Antibody Fv variants against a bacterial YdeI/OmpD-associated family protein

Target sequence: MRKKSVLTLPTNLRNVLIQEDVLAAYEARPFYQRNDYIQWIAGAKRVETANKRIAQMVEELRSGNIYMNMAYNRGKD

Starting design: VH: EVQLVESGAEVKKPGSSVKVSCKASGGTSNDYSISWVRQAPGQGLEWMGRIYVIYDIKRYAQKFQGRVTITADESTSTAYMELSSLRSEDTAVYYCARRDLDTDSSPKEYWGQGTTVTVSS VL: QSALTQPASVSGSLGQSVTISCTGTSSDLAHLRDVSWYQQHPGKAPNLMIYDSVRASGVSNRFSGSKSGNTASLTISGLQAEDEADYYCSSMLSGGIRVFGGGTKLTVL

A model of the two together, with the target as the first chain:
């Protein structure tokens, strides 16, 4: 069963993640989180909502342990 | 072409605050950041902070955390930097710099003329 | 002081090439990211010359940038009198903030 495919990160969003130095943090996230971010942002009806979701994504990636307002424990090996 | 015009020179007393404005004219991009950079007399450039305007993402150098506040008003194309609890060491020229981020080629960066702030008793 | 070290001064003769180095001094700068180079003439605002090894719009091809590990370099070939200025490097730090090098005064002989 193939439930996961990795959505392409839109170029404008990739540029945001580069400027805010969070691209590596994004790439370290599980596929379901990366896809959910892309779909969440694309699902906004208004540009203002999309911008707020992008800002939230950036802050969650910077903190490292939050995913869409939920605590997320990265596995440490 | 974007032009950045900063507010006029200021003379301040220690312990007070200063708020410098940076108004943009021209340009068609709404995907840009504004950085604030200062230069004390005879010294090098010092990065203070940045706002990524459409996302309202603010970053500050650790040295200025707690004393600097950077804001922007998109409706007037104006960014602001406020520095509180001024000391003589804050005497400097304060520059705003805009980097447009939605270009397909080399990014464009524009600088204001600089605002001289003198802190003396 | 600055986490990016530049020589205080360099000099070169008209028509020659010079290279200005920029070296990170901390673990956060072991691999420089998003390096920029600025030229500043006396009394003027800085001017962006190089962004991430790419020349800014309108900058002569005499200016080139490179980086490897903790070190970035600005090379100016075919030196001209107007190249006499102060030069600053800048790099990104963790958290998306930036730092400037201490600056290099270039004298054209």
């Amino acid at each position: 069963m193939r439930k996961k495919s990795v959505l392409t990160l839109p170029t404008n969003l990739r540029n945001v993640l580069i400027q805010e130095d969070v691209l590596a943090a994004y790439e370290a996230r599980p596929f379901y989180q990366r896809n959910d971010y892309i779909q969440w942002i694309a699902g906004a009806k208004r540009v203002e909502t999309a911008n707020k979701r992008i800002a939230q994504m950036v802050e969650e990636l910077r903190s490292g342990n939050i995913y869409m307002n939920m605590a997320y424990n990265r596995g440490k090996d | 072409e974007v032009q950045l015009v900063e507010s006029g020179a200021e003379v301040k007393k220690p312990g007070s605050s200063v708020k410098v404005s940076c108004k943009a004219s021209g340009g068609t991009s709404n995907d840009y950041s504004i950085s604030w950079v200062r230069q004390a007399p005879g010294q090098g450039l010092e990065w203070m902070g940045r706002i990524y305007v459409i996302y309202d993402i603010k970053r500050y150098a650790q040295k200025f955390q707690g004393r600097v506040t950077i804001t922007a008003d998109e409706s007037t194309s104006t960014a602001y930097m406020e520095l509180s609890s001024l000391r003589s060491e804050d005497t400097a020229v304060y520059y705003c710099a805009r980097r447009d981020l939605d270009t397909d080629s080399s990014p464009k960066e524009y600088w204001g003329q600089g605002t001289t702030v003198t802190v003396s008793s | 002081q600055s986490a990016l070290t530049q020589p205080a001064s360099v000099s070169g003769s008209l028509g020659q090439s010079v290279t200005i180095s920029c070296t990170g001094t901390s673990s956060d700068l072991a691999h420089l990211r998003d390096v920029s180079w600025y030229q500043q003439h006396p009394g003027k605002a800085p001017n962006l010359m190089i962004y991430d090894s790419v020349r800014a719009s309108g900058v002569s091809n005499r200016f080139s940038g490179s980086k490897s590990g903790n070190t970035a370099s600005l090379t100016i070939s075919g030196l001209q009198a107007e190249d006499e200025a102060d030069y600053y490097c800048s790099s990104m730090l963790s958290g998306g903030i930036r730092v400037f090098g201490g600056g290099t005064k270039l004298t054209v002989l």

The starting design sits against a mostly helical patch of the YdeI/OmpD-associated protein. Heavy-chain CDR-H2 lays Tyr52, Tyr55 and Ile57 across a target surface that includes Val16, Ile54, Ala55 and Val58. Heavy-chain Arg50 and Arg59 form salt bridges with target Glu20, and light-chain Arg33 pairs with target Asp21 in the adjoining loop.

All structures here are model-generated, and the effects on binding are predicted from them rather than measured. Numbering is sequential along each chain. Each design is made from and compared with the current lead, initially the starting design.

1. What does light-chain V54T do, given that Val54 in CDR-L2 has no steady target contact? Prediction: The modelled interaction is essentially unchanged, and the starting design remains the current lead. Threonine also stays clear of the target, so its hydroxyl presumably finds no partner there.

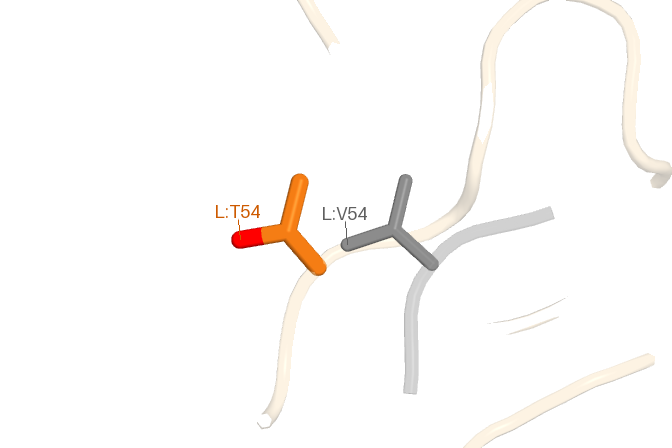
Light-chain V54T is shown with the old side chain gray and the new one orange; target residues, blue in close-ups, are too distant to appear. Here and below, any dashes link polar atoms that lie close in one sampled model; some don't hold up in repeat predictions, and the text doesn't count them.

2. Heavy-chain Leu101 in CDR-H3 rests against target Gln19, while light-chain Asp34 in CDR-L1 makes no lasting contact. How does heavy-chain L101V/light-chain D34L fare? Prediction: Predicted affinity is higher, and this becomes the current lead. Val101 only grazes target Asn15 and Gln19, while Leu34 meets target Ile18. Light-chain Gly95 gains a backbone hydrogen bond to target Asp21, and heavy-chain Tyr52 and light-chain Met92 leave Gln19. The new hydrophobic contact may explain the gain, though neither substitution is tested alone.

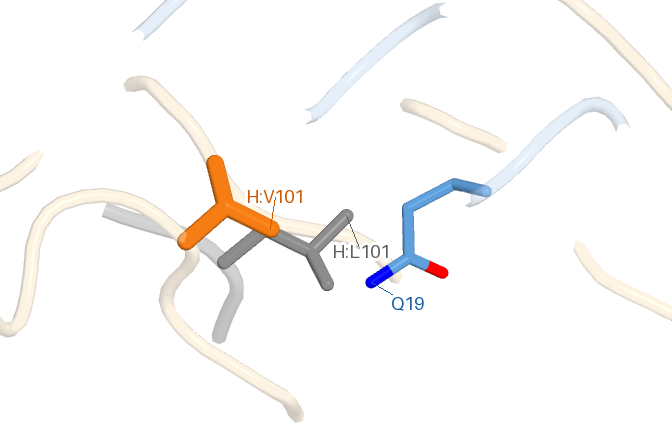
Heavy-chain L101V is shown with target Gln19.

3. What follows from heavy-chain D56N/light-chain L34D, where Asp56 has no steady target partner and Leu34 touches target Ile18? Prediction: The pair is predicted to impair binding and is dropped. Neither new residue holds a target contact, although light-chain Met92 regains target Gln19. Losing the nonpolar contact with Ile18 is the likelier cause, but D56N may contribute.

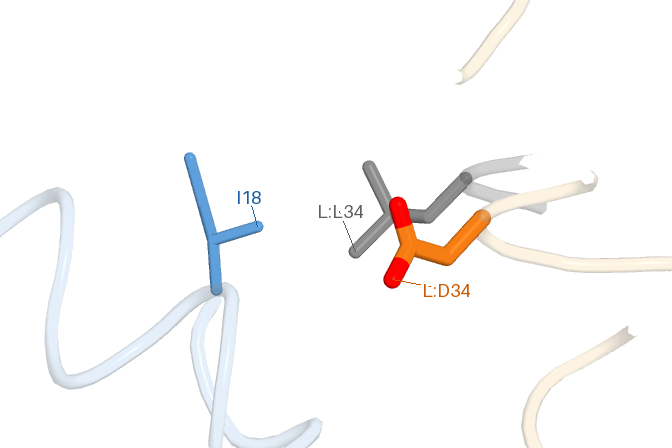
Light-chain L34D is shown with target Ile18.

4. Light-chain Arg33 in CDR-L1 forms a salt bridge with target Asp21. What happens with R33W? Prediction: The modelled interaction gets weaker, so arginine stays. Tryptophan makes no consistent target contact, suggesting that its bulky, neutral ring is a poor partner for this acidic loop residue.

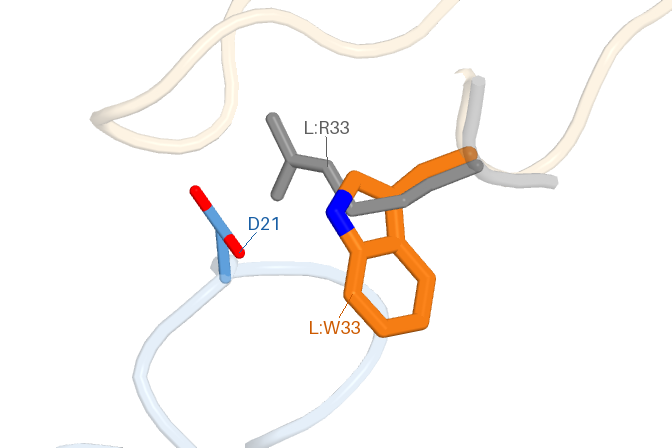
Light-chain R33W is shown with target Asp21.

5. Heavy-chain Arg50 in CDR-H2 pairs with target Glu20. How does R50E compare? Prediction: Predicted affinity is far lower, and the current lead stands. Glu50 lies close to Glu20, so an attraction has probably turned into repulsion between negative charges.

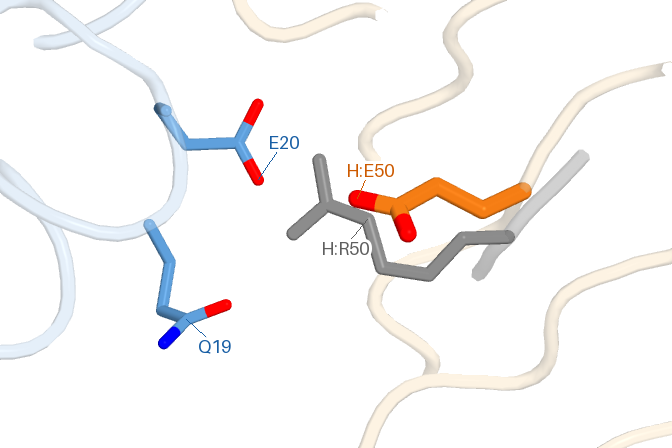
Heavy-chain R50E is shown with target Gln19 and Glu20.

6. What is the effect of heavy-chain I57V, where Ile57 lies against target Glu20, Ala55 and Val58? Prediction: It is predicted to impair binding and is not kept. Valine, one carbon smaller, reaches only Ala55. In this design, the reduced coverage of the target helices plausibly accounts for the loss.

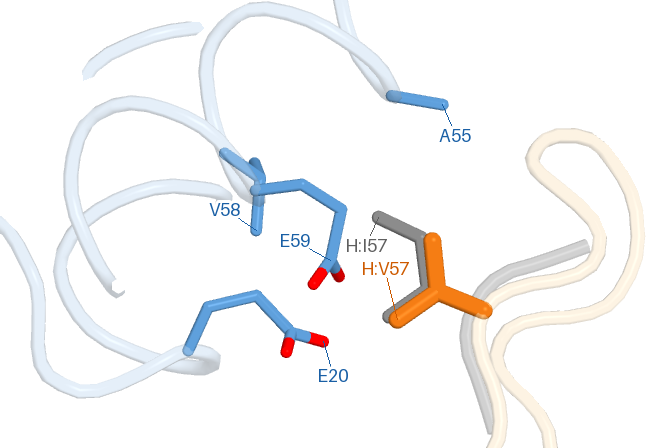
Heavy-chain I57V is shown with target Glu20, Ala55, Val58 and Glu59.

7. Heavy-chain Tyr52 in CDR-H2 leans on target Val16. What does Y52A do? Prediction: The modelled interaction gets stronger, making this the current lead. Ala52 only brushes target Gln19 and Glu20, but heavy-chain Ser33 now hydrogen-bonds to Gln19, and heavy-chain Arg50 settles against the same residue. Removing the large ring may let its neighbors fit the helix more closely.

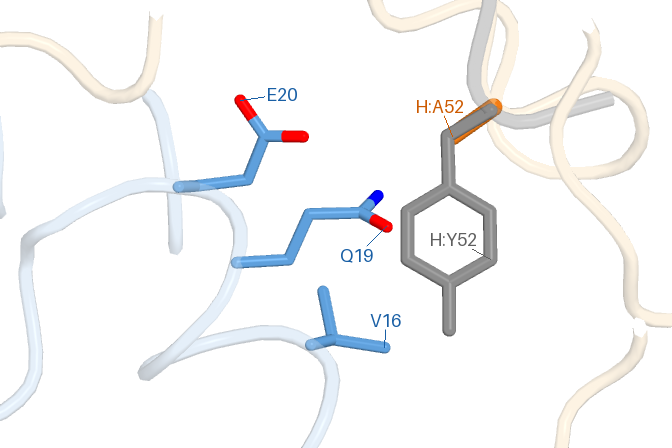
Heavy-chain Y52A is shown with target Val16, Gln19 and Glu20.

8. Heavy-chain Val101 now has only marginal contact with target Asn12 and Asn15. What comes of V101L, which restores the starting residue? Prediction: It is predicted to improve binding and joins the current lead. Leu101 lies against Asn15 and makes a backbone hydrogen bond to it. Heavy-chain Asp31 and Tyr55 gain hydrogen bonds to Asn12, and heavy-chain Arg50 bonds to the backbone of target Gln19. The longer side chain seems to seat the loops better, which also suggests that light-chain D34L drove the gain in design 2.

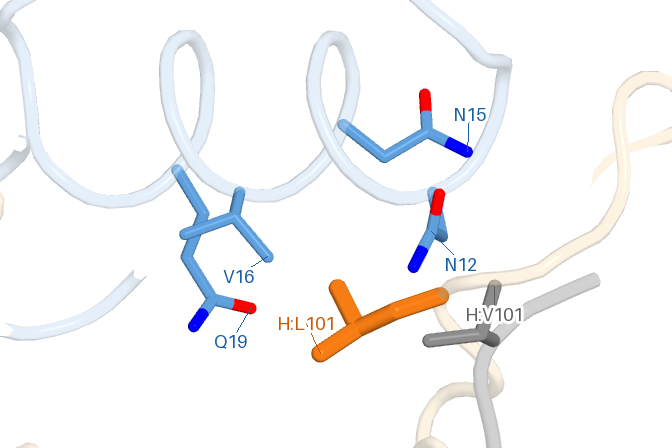
Heavy-chain V101L is shown with target Asn12, Asn15, Val16 and Gln19.

9. Heavy-chain Asp31 in CDR-H1 hydrogen-bonds to target Asn12. How does D31N fare? Prediction: Predicted affinity is about the same, and Asp31 is retained. Asn31 just skims Asn12, and heavy-chain Tyr55 also loses its bond to that residue. These hydrogen bonds apparently add little, perhaps because water can replace them.

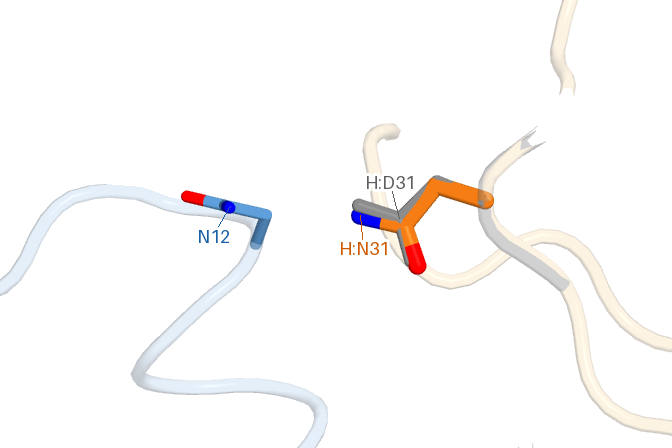
Heavy-chain D31N is shown with target Asn12.

10. Heavy-chain Arg50 pairs with target Glu20, rests against target Gln19 and hydrogen-bonds to its backbone, while heavy-chain Ile54 touches target Asn51. What does R50S/I54T do? Prediction: The modelled interaction gets much weaker, and both substitutions are discarded. Ser50 has no steady target contact, Thr54 scarcely reaches Asn51, and light-chain Gly95 loses its bond to target Asp21. Given design 5, losing the arginine is probably the main cost, although I54T could share responsibility.

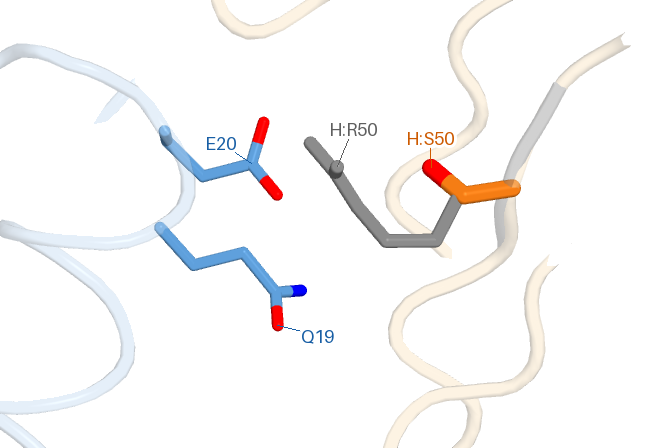
Heavy-chain R50S is shown with target Gln19 and Glu20.

11. Heavy-chain Arg59 forms a salt bridge with target Glu20 and lies against both it and the like-charged target Arg62. What follows from R59Q? Prediction: Predicted binding holds level, leaving the current lead in place. Gln59 hydrogen-bonds to Glu20. Relief from repulsion by Arg62 may offset the lost salt bridge.

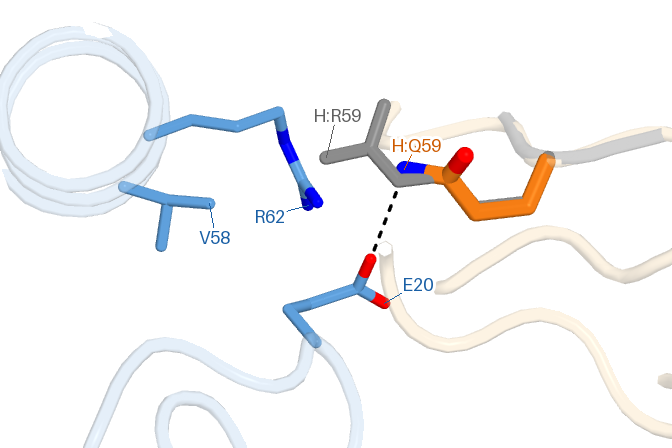
Heavy-chain R59Q is shown with target Glu20, Val58 and Arg62.

12. What happens with light-chain L93H, where Leu93 in CDR-L3 has only glancing contact with target Asp21? Prediction: Little change in affinity is expected, and leucine stays. His93 is similarly peripheral, which may explain the tolerance. Light-chain Met92 gains contact with target Gln19, while light-chain Gly95 loses its bond to Asp21.

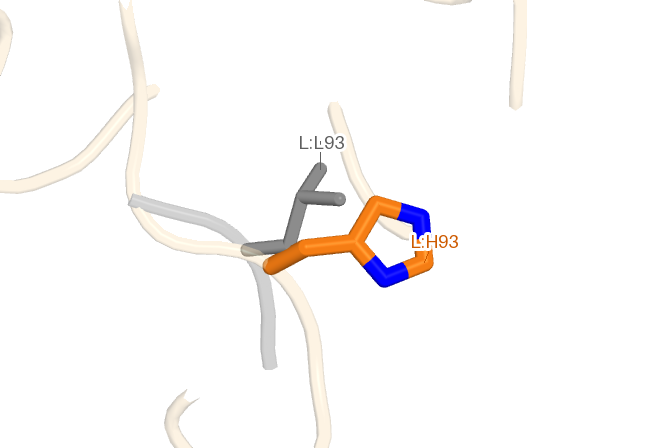
Light-chain L93H is shown, with no target residue near enough to draw.

13. Light-chain Gly95 makes backbone hydrogen bonds to target Asp21 and Arg62. How does G95W compare? Prediction: The modelled interaction is about as strong, and the substitution is not carried forward. Trp95 keeps the Asp21 bond and lies against target Val22 and Arg62, but the bond to Arg62 goes, as does packing between heavy-chain Arg59 and that residue. The ring appears to trade contacts without net benefit.

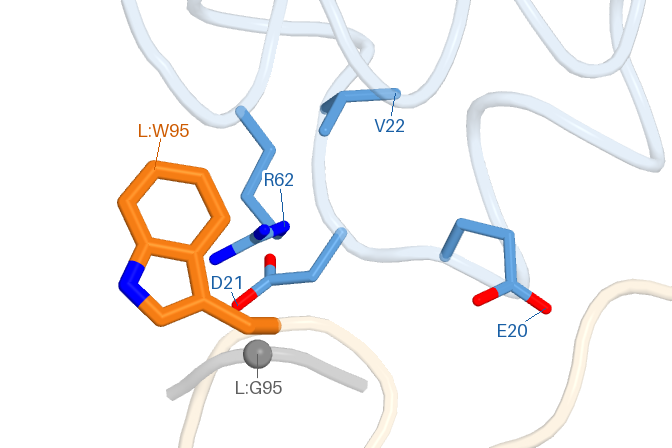
Light-chain G95W is shown with target Glu20, Asp21, Val22 and Arg62.

14. Heavy-chain Tyr55 hydrogen-bonds to target Asn12 and covers target Val16, Asn51 and Ile54, while heavy-chain Ile57 meets target Glu20, Ala55 and Val58. What does Y55I/I57L do? Prediction: Predicted affinity is much lower, so the pair is rejected. Ile55 touches the same residues apart from Asn12, Leu57 retains only Glu20, and light-chain Gly95 loses its bond to target Asp21. Losing the aromatic surface, changing the branching at position 57, or both may spoil the fit. Design 9 suggests that the Asn12 bond alone is not the explanation.

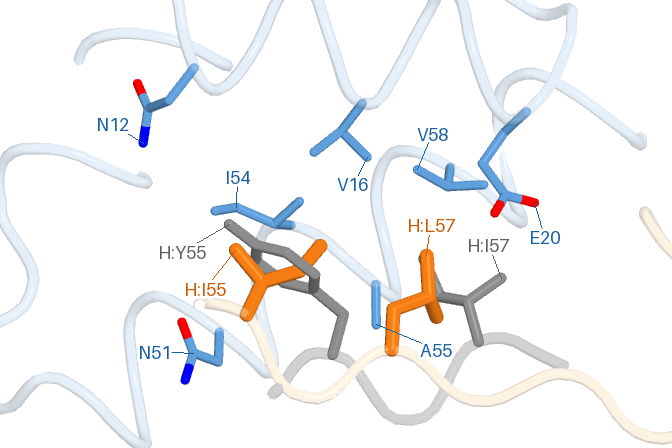
Heavy-chain Y55I/I57L is shown with target Asn12, Val16, Glu20, Asn51, Ile54, Ala55 and Val58.

15. Heavy-chain Ile57 still contacts target Glu20, Ala55 and Val58. What does I57V do now that heavy-chain Ala52 and Leu101 are present? Prediction: Predicted binding is essentially unaltered, and isoleucine remains. Valine loses Val58 but holds both Ala55 and Glu20, the latter having been lost in design 6. The altered surroundings may let a shorter side chain suffice.

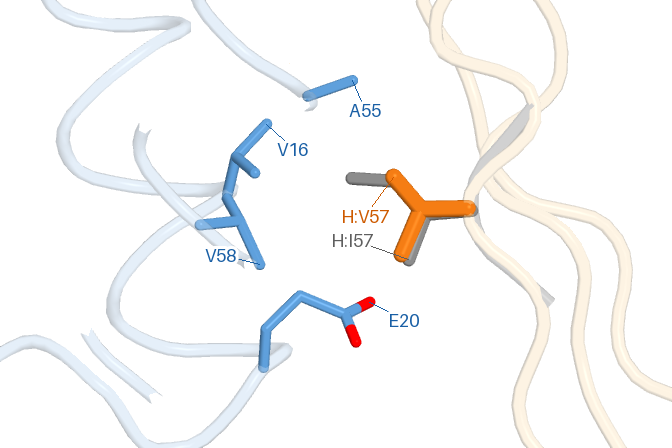
Heavy-chain I57V is shown with target Val16, Glu20, Ala55 and Val58.

16. Heavy-chain Thr103 makes a backbone hydrogen bond to target Asn15, and light-chain Arg33 pairs with target Asp21. How does heavy-chain T103N/light-chain R33H fare? Prediction: Computed affinity stays about level, and the current lead is kept. Asn103 preserves the backbone bond, while His33 hardly reaches Asp21. Heavy-chain Leu101 gains contact with target Val16, and heavy-chain Asp104 loses its hydrogen bond and packing with target Thr11. The contacts do not clearly explain why losing the salt bridge is tolerated here but not in design 4.

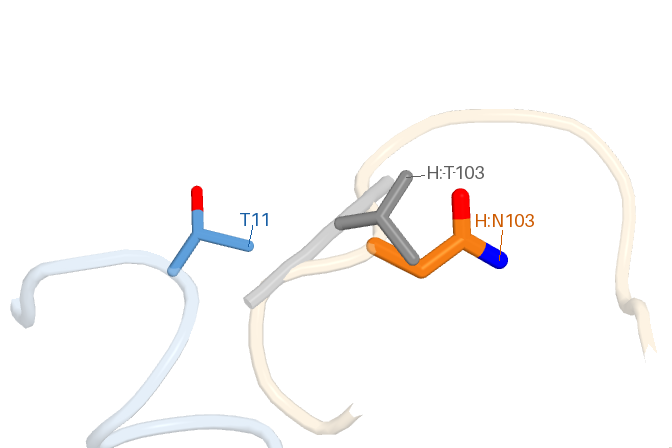
Heavy-chain T103N is shown with target Thr11.

The best design overall is design 8, whose predicted affinity is far higher than that of the start. It carries heavy-chain Y52A/light-chain D34L, with heavy-chain position 101 back at leucine, and its interface is modelled with confidence.

Final design: VH: EVQLVESGAEVKKPGSSVKVSCKASGGTSNDYSISWVRQAPGQGLEWMGRIAVIYDIKRYAQKFQGRVTITADESTSTAYMELSSLRSEDTAVYYCARRDLDTDSSPKEYWGQGTTVTVSS VL: QSALTQPASVSGSLGQSVTISCTGTSSDLAHLRLVSWYQQHPGKAPNLMIYDSVRASGVSNRFSGSKSGNTASLTISGLQAEDEADYYCSSMLSGGIRVFGGGTKLTVL

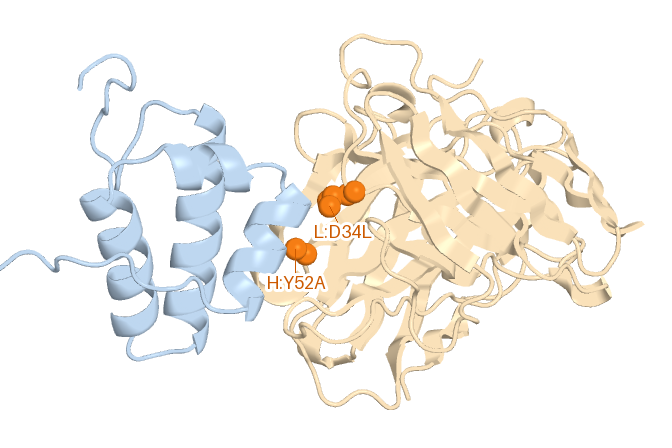
The whole final complex is shown with the target pale blue, the binder pale orange and the side chains that differ from the start as orange spheres.

The predictions favor a binder that sets heavy-chain Arg50 against target Gln19 and Glu20, with heavy-chain Tyr55 and a beta-branched, nonpolar residue at heavy-chain 57 covering the helices. Isoleucine is the safer choice there, since tolerance of valine depends on its surroundings. They also favor a small residue at heavy-chain 52, leucine at heavy-chain 101 beside target Asn15, and probably leucine at light-chain 34 against target Ile18. Arginine suits light-chain 33 opposite target Asp21, although histidine is tolerated alongside heavy-chain T103N.

The changes to avoid, by these predictions, are a negative charge at heavy-chain 50, tryptophan at light-chain 33, and the heavy-chain pairs R50S/I54T and Y55I/I57L. The substitutions tried at heavy-chain 31 and 59 and light-chain 54, 93 and 95 make little predicted difference.